We start with a 72-residue minibinder and its target, a PIN domain-containing protein from Bacillales.

Target sequence: MSRKGKVFIDTNILFYASQYHIKDVFQWIESLYEEIYIHQMVLDELISSTARSKVESKLKEGQWILFDPDDEETLSDEQFAIYEGYLSDVKQAFVDLDEKKKSEGRRLKNTNDLGEMHSLAAAMLIGASIIFSNDYDVLEVIHDAQLCITLDETEESVLIDHDSLLDFCCYLVDSKLESKGPVKKFLKLFQGDKVIEFDTRINEKESTSKISE

Starting design: SRSRPEFRRRILYMLRQFRREEVRRMARIVIREYYGRDPDDFTPEEQYELLVEYAVNVAEERQRAREAREGR

Folding the sequences together gives this model.
């Protein structure tokens, strides 16, 4: 039960995957997602030699696809111009989110979102349906700005989906690609504060499955 | 090397593949950020033409930068 369509994966996900040695999290990612893209900006942000080497190997072997907006074989000059327009739109959406947070008395992040902004712009250009990122601001931006793609098969506009690390872990278990125990151990190491929510979501699925007889 | 009219034709073709609301939103952002103007000073048709002009300019700049690196 793979997640359908094209996914862009963000830097922090790749770092967590590279740091976990008990299970091959890269294999988990490949088992769940249909077509995997890495933005050049995300690749450049990977300063860990372990993470970078693993991702570069996947790209070289053709298992994962590099999106490099500066490469003419990736984008024509016309496509690049439209990509830049989408990038401007996405950047404004993040500015608007910061203004919204200020008006609501919410804390602003002290982190750079360039990899995610570029990945969102790329997704809008090529019709990628999923952003896999552990930044919940991405979800809020997508919904607030109504960031959509057009599906090739139906020509319908749909919102870009945001998969968090928690979502990924839940989908692995729900799809029976991995058992609960190993996935929970991985999640606990990198997002221990999400373990209770993970247990709740998995238990609700089990209870719902028994009830929907 | 691609001319401005050819860039325009290709950009117009590409923009028809996107939702009108997405194109309108992009145009309004471009007018504000690239041209430094209030989008509401322009009709929807004018906003679209400014977006097209912006996109032609960006495509030309990319071509020019590439050709400078390659010694053309």
């Amino acid at each position: 039960m793979s997640r359908k369509g094209k996914v862009f994966i963000d830097t922090n996900i790749l770092f967590y995957a590279s740091q976990y040695h008990i299970k091959d999290v890269f294999q988990w990612i490949e088992s769940l997602y249909e077509e995997i893209y890495i933005h050049q900006m995300v690749l450049d942000e990977l300063i860990s030699s372990t993470a970078r080497s693993k991702v570069e190997s996947k790209l070289k072997e053709g298992q994962w696809i590099l999106f490099d907006p500066d490469d003419e074989e990736t984008l024509s000059d016309e496509q690049f111009a439209i990509y830049e327009g989408y990038l401007s739109d996405v950047k404004q959406a993040f500015v608007d989110l910061d203004e919204k947070k200020k008006s609501e008395g919410r804390r602003l992040k002290n982190t750079n979102d360039l990899g995610e902004m570029h990945s969102l712009a790329a997704a809008m250009l090529i019709g990628a349906s999923i952003i896999f990122s552990n930044d919940y601001d991405v979800l809020e931006v997508i919904h607030d700005a109504q960031l959509c793609i057009t599906l090739d098969e139906t020509e319908e506009s749909v919102l870009i989906d945001h998969d968090s690390l928690l979502d990924f872990c839940c989908y692995l278990v729900d799809s029976k690609l991995e058992s609960k125990g190993p996935v929970k151990k991985f999640l606990k190491l990198f997002q221990g504060d999400k373990v209770i929510e993970f247990d709740t979501r998995i238990n609700e699925k089990e209870s719902t499955s028994k009830i929907s007889e | 090397s691609r001319s401005r009219p050819e860039f325009r034709r290709r950009i117009l073709y590409m923009l028809r593949q996107f939702r009108r609301e997405e194109v309108r939103r992009m145009a309004r952002i471009v007018i504000r950020e690239y041209y430094g103007r209030d989008p509401d000073d322009f009709t929807p048709e004018e906003q679209y033409e400014l977006l097209v002009e912006y996109a032609v300019n960006v495509a030309e700049e990319r071509q020019r930068a590439r050709e400078a690196r390659e010694g053309r």

All the structures and binding outcomes here are computed, and none has been measured.

The binder's three helices gather mainly around one target helix, from D77 to Q92. From binder helix 1, R10 pairs with target E78 and M14 rests against target I82. From helix 2, M26 covers target G85 and Y86. From helix 3, V58 lies across target F80, A81 and E84, while R62 and R66 reach an acidic patch formed by target D77 and E72.

## Mutant 1: A55→L

Applied to this binder, A55→L is predicted to benefit binding. In helix 3, the alanine only grazes target A81, whereas leucine settles against both A81 and I82. Binder R25 loses its packing against target D89, but better coverage of the hydrophobic patch probably outweighs that. This mutant becomes the current lead.

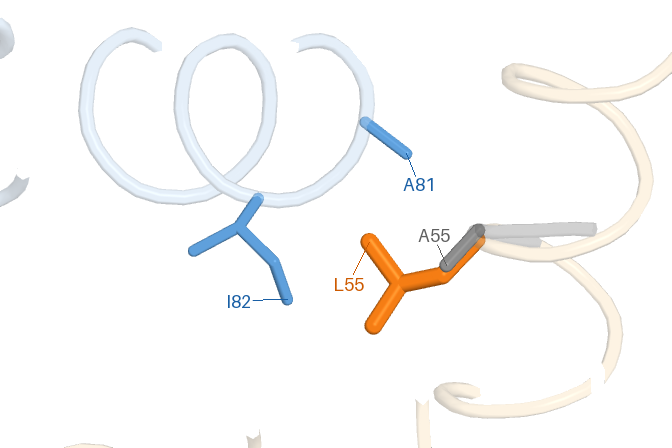
A55→L beside target A81 and I82, with the old side chain gray, the new one orange and target residues blue. Dashes in these pictures mark polar contacts in a single prediction; only those that persist from model to model count as bonds in the text.

## Mutant 2: R69→H

Introduced into the current lead, R69→H is a large predicted setback. This helix 3 arginine forms a salt bridge with target E72. Histidine, shorter and mostly uncharged, finds no lasting contact, which likely explains the drop even though binder R25 returns to target D89. R69 stays.

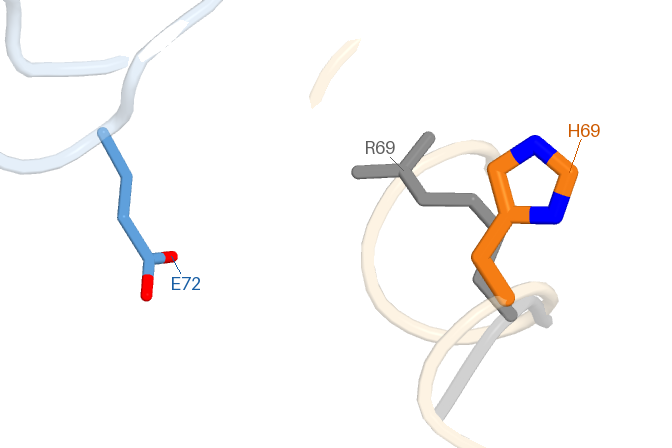
R69→H with target E72.

## Mutant 3: A59→I

The A59→I mutant is expected to bind far less strongly than the current lead. The helix 3 alanine sits against target D77. With isoleucine, the binder cannot be placed reliably, so we have no new contacts to compare and can only suspect crowding.

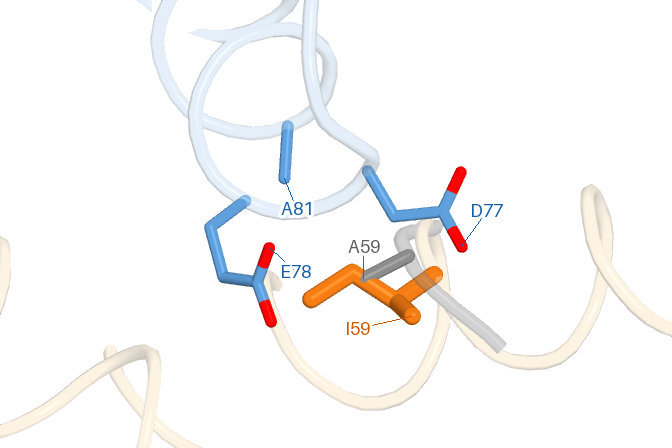
A59→I with target D77, E78 and A81.

## Mutant 4: M26→Q

M26→Q is predicted to be detrimental to binding. From helix 2, methionine covers target G85 and Y86, while glutamine keeps only G85. A polar amide is probably a poorer partner for the tyrosine ring, and the current lead keeps its methionine.

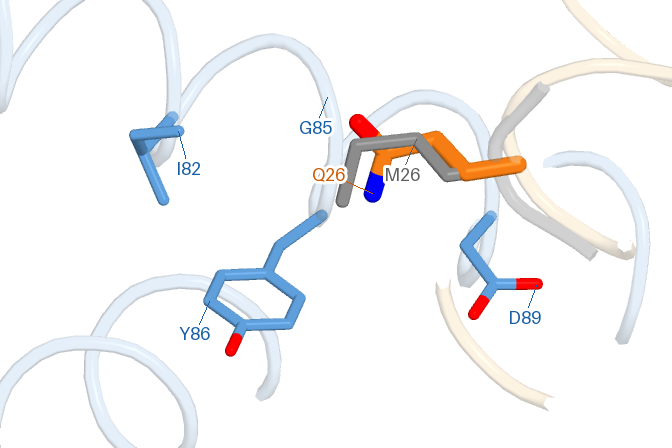
M26→Q with target I82, G85, Y86 and D89.

## Mutant 5: R19→P

R19→P is a computed improvement for binding. In the loop between binder helices 1 and 2, arginine touches target S157, and proline adds C148 and I149 on a target strand. Nearby, binder F18 gains target L125, and binder E22 gains target Y86 and M124. Proline's rigid ring may shape the loop for a closer fit. We carry P19 forward with L55.

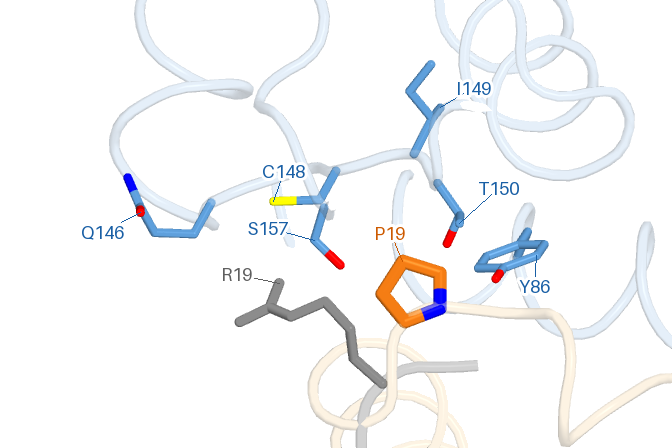
R19→P with target residues including C148, I149 and S157.

## Mutant 6: A59→R

For A59→R, modelled binding is far weaker than for the current lead. Where alanine fits against target D77, arginine gives no trustworthy bound arrangement. A positive charge looks attractive beside an aspartate, but the long side chain probably has no room.

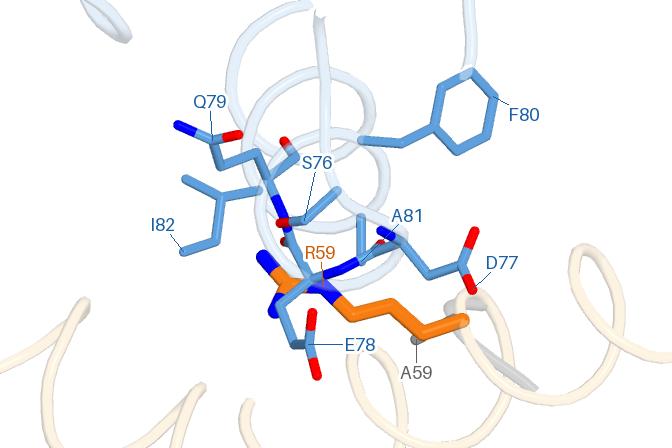
A59→R laid onto the earlier design's pose, with target S76 through I82.

## Mutant 7: R25→K

Applied to the current lead, R25→K is predicted to be neutral. Either side chain reaches from helix 2 to hydrogen-bond with the backbone of target A145, so lysine seems an adequate donor. Binder E22 loses its packing against target Y86 at little apparent cost. The substitution is not kept.

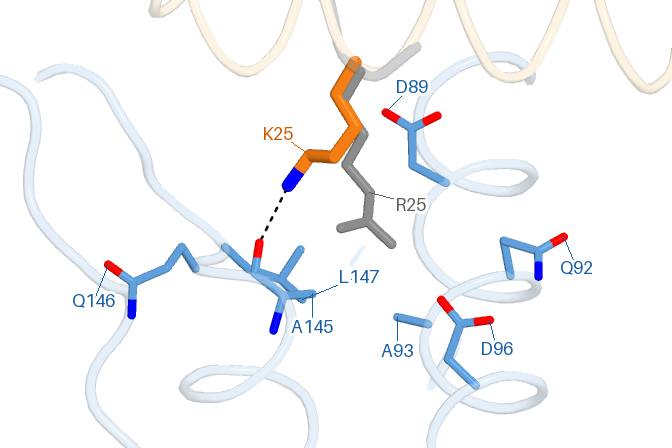
R25→K with target residues including D89, A145 and Q146.

## Mutant 8: R62→A

R62→A is a major setback for predicted binding. Consider what this helix 3 arginine does on the target: it hydrogen-bonds to the backbone of P69, L75 and S76, lies against E72, D77 and F80, and forms a salt bridge with D77. A methyl group cannot replace that network, and the mutant has no dependable placement. R62 looks like an anchor, and it stays.

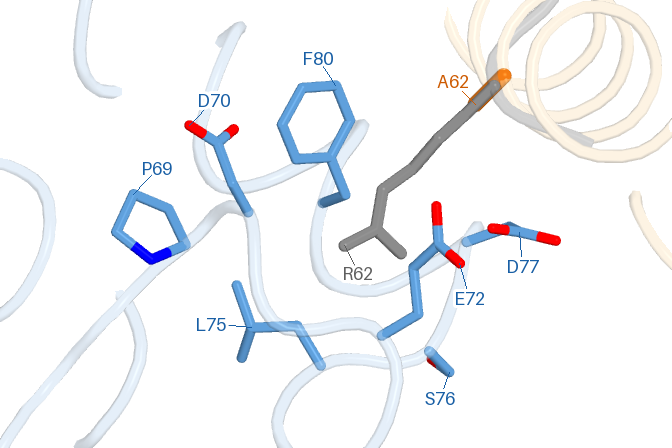
R62→A laid onto the earlier design's pose, with target residues including P69, L75, S76 and D77.

## Mutant 9: I29→A

The I29→A mutant is expected to bind more strongly than the current lead. In helix 2, isoleucine touches target S88, D89 and Q92, and alanine keeps only S88. Binder P19 also loses target I149, and binder M26 loses target D89.

In exchange, binder E22 and E33 gain hydrogen bonds to target Y86 and S88, respectively, and binder R25 gains a salt bridge with target D89. A smaller side chain may let these polar neighbours engage. A29 joins L55 and P19 in the current lead.

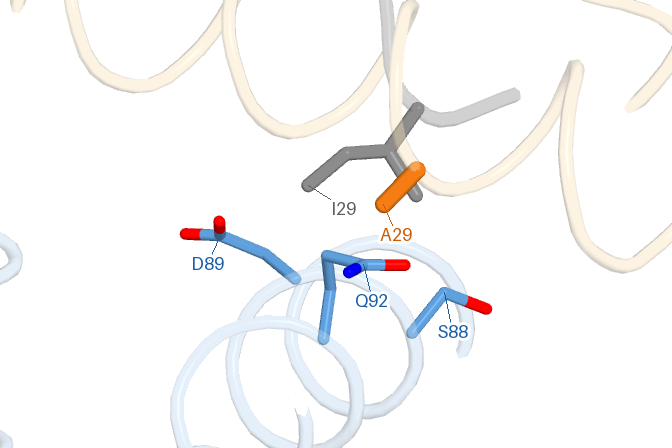
I29→A with target S88, D89 and Q92.

## Mutant 10: E22→Q

E22→Q is predicted to leave binding about the same. Like the helix 2 glutamate, glutamine touches target Y86, M124 and C148 and hydrogen-bonds to the C148 backbone. The hydrogen bond to Y86 goes, as does the salt bridge from binder E33 to target K91. New packing of binder R25 against target D89 and A145 may compensate. We keep E22.

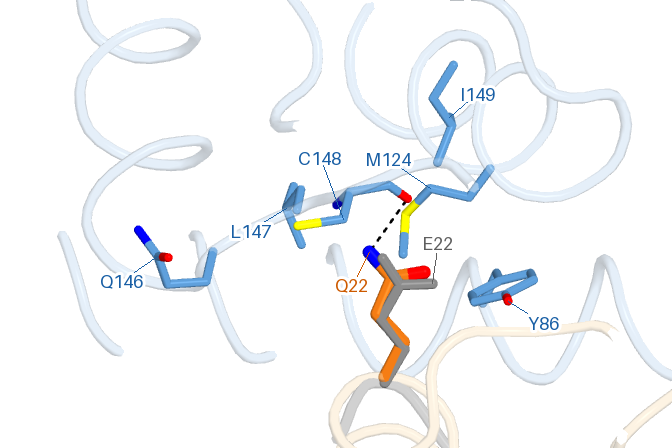
E22→Q with target residues including Y86, M124 and C148.

## Mutant 11: R69→V

Introduced into this binder, R69→V is a predicted setback. Valine gives up the salt bridge with target E72 and makes no stable contact of its own. Binder R62 also loses E72, and binder E33 loses its pairing with target K91. Together with the histidine result, this suggests a need for both reach and positive charge.

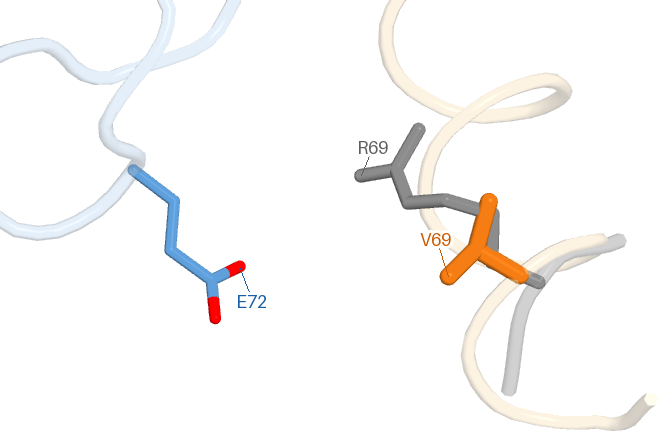
R69→V with target E72.

## Mutant 12: Y54→R

The Y54→R mutant is computed to bind about as strongly as the current lead. The helix 3 tyrosine only brushes target E84 and S88, and arginine has no persistent partner, although binder R25 gains a hydrogen bond to the backbone of target Q146. The position seems peripheral, and Y54 stays.

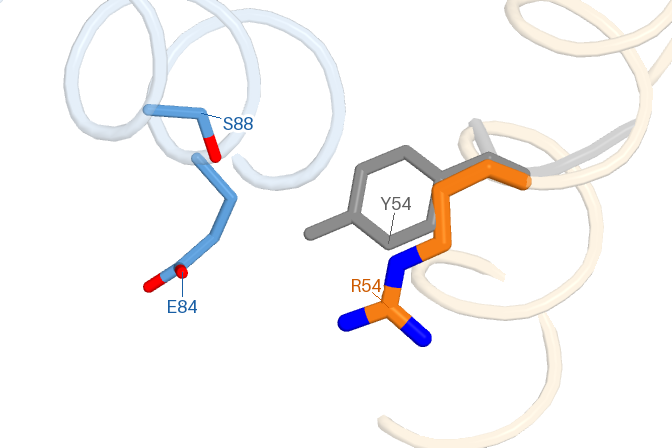
Y54→R with target E84 and S88.

## Mutant 13: F18→L

Applied to this binder, F18→L is predicted to be neutral. The loop phenylalanine nestles against target I82, Y86 and L125, while leucine just skims Y86. Binder E22 also loses its packing against target Y86 and M124 and its hydrogen bond to target C148. The contacts do not explain why these losses cost so little. We keep F18.

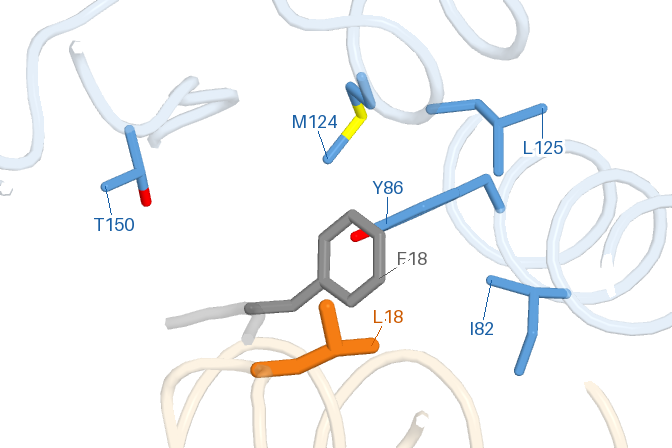
F18→L with target residues including I82, Y86 and L125.

## Mutant 14: A29→H

A29→H is a setback for modelled binding. Alanine touches only target S88, whereas histidine hydrogen-bonds to its side chain and backbone and also reaches target D89 and Q92. But binder E33 loses its bonds to target S88 and K91. As with isoleucine, a larger residue seems to gain contacts at its neighbours' expense.

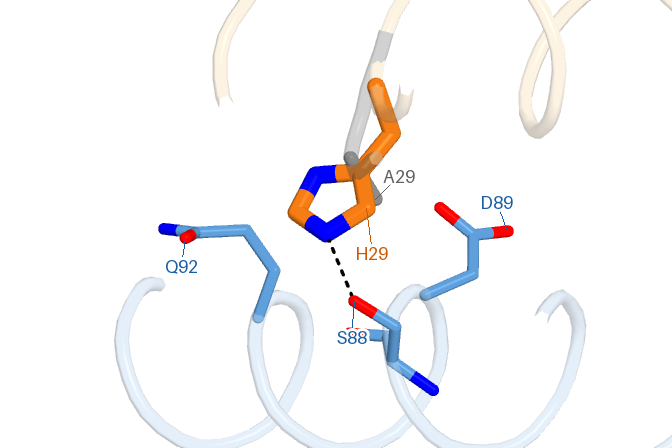
A29→H with target S88, D89 and Q92.

## Mutant 15: V30→H

With V30→H, expected binding is far weaker than for the current lead. The helix 2 valine lightly touches target G85 and S88. Histidine holds no target contact, and binder E33 loses its salt bridge with target K91. These changes hardly explain so large a drop, so histidine may be disturbing the binder's own packing.

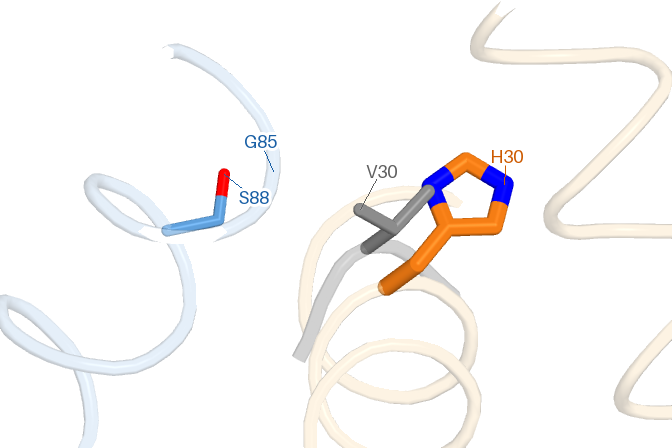
V30→H with target G85 and S88.

## Mutant 16: A59→V

A59→V is predicted to be strongly detrimental. Valine keeps target D77 and adds E78, but binder R2 loses its packing and salt bridge with E78, and binder F7 loses D77. Since isoleucine and arginine also fare badly, even modest extra bulk here appears to disrupt the fit.

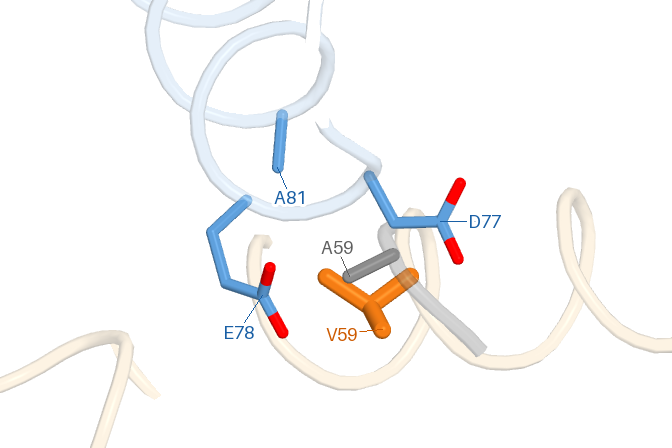
A59→V with target D77, E78 and A81.

## Mutant 17: R10→P

Introduced into the current lead, R10→P is a predicted setback. Proline still touches target E78 but cannot form arginine's salt bridge, and binder R2 loses its hold on E78 too. Lost charge pairing is a likely cause, and proline may also distort helix 1.

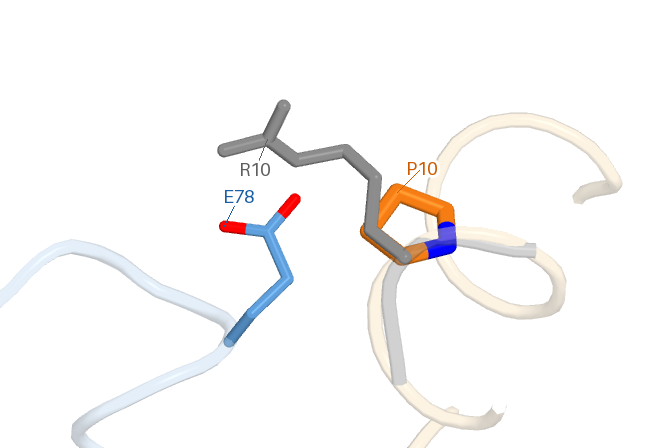
R10→P with target E78.

## What the predictions favor

The best design of the series combines R19→P/I29→A/A55→L. It is predicted to bind far better than the start, with a confidently modelled interface.

Final design: SRSRPEFRRRILYMLRQFPREEVRRMARAVIREYYGRDPDDFTPEEQYELLVEYLVNVAEERQRAREAREGR

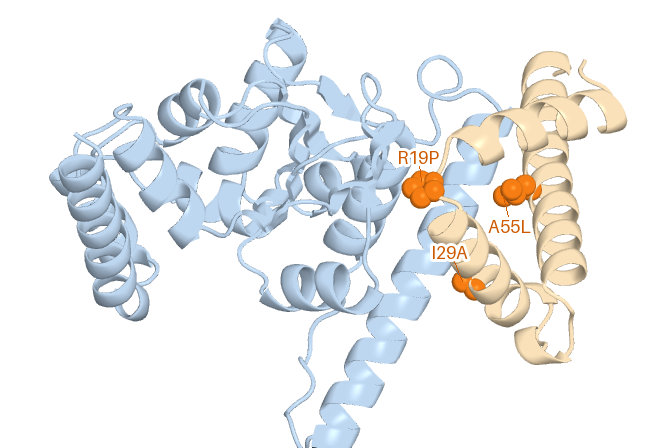
The whole final complex, with the target pale blue, the binder pale orange and side chains that differ from the start as orange spheres.

So what does this target want? At its acidic patch of E72, D77 and E78, the predictions favor long, positive side chains: binder R62, which also grips the target backbone, supported by R69 and R10. Along target A81, I82 and Y86, they favor hydrophobic cover from binder L55 and M26. Against the target strands, they prefer proline to arginine at binder position 19.

They also favor alanine at binder positions 59 and 29, apparently leaving room for neighbouring contacts. Binder positions 18, 22, 25 and 54 each tolerate the one alternative tried. The changes to avoid in the binder are extra bulk at 59 or 29, histidine at 30, a polar amide at 26, proline at 10, and loss of the arginines facing the acidic patch.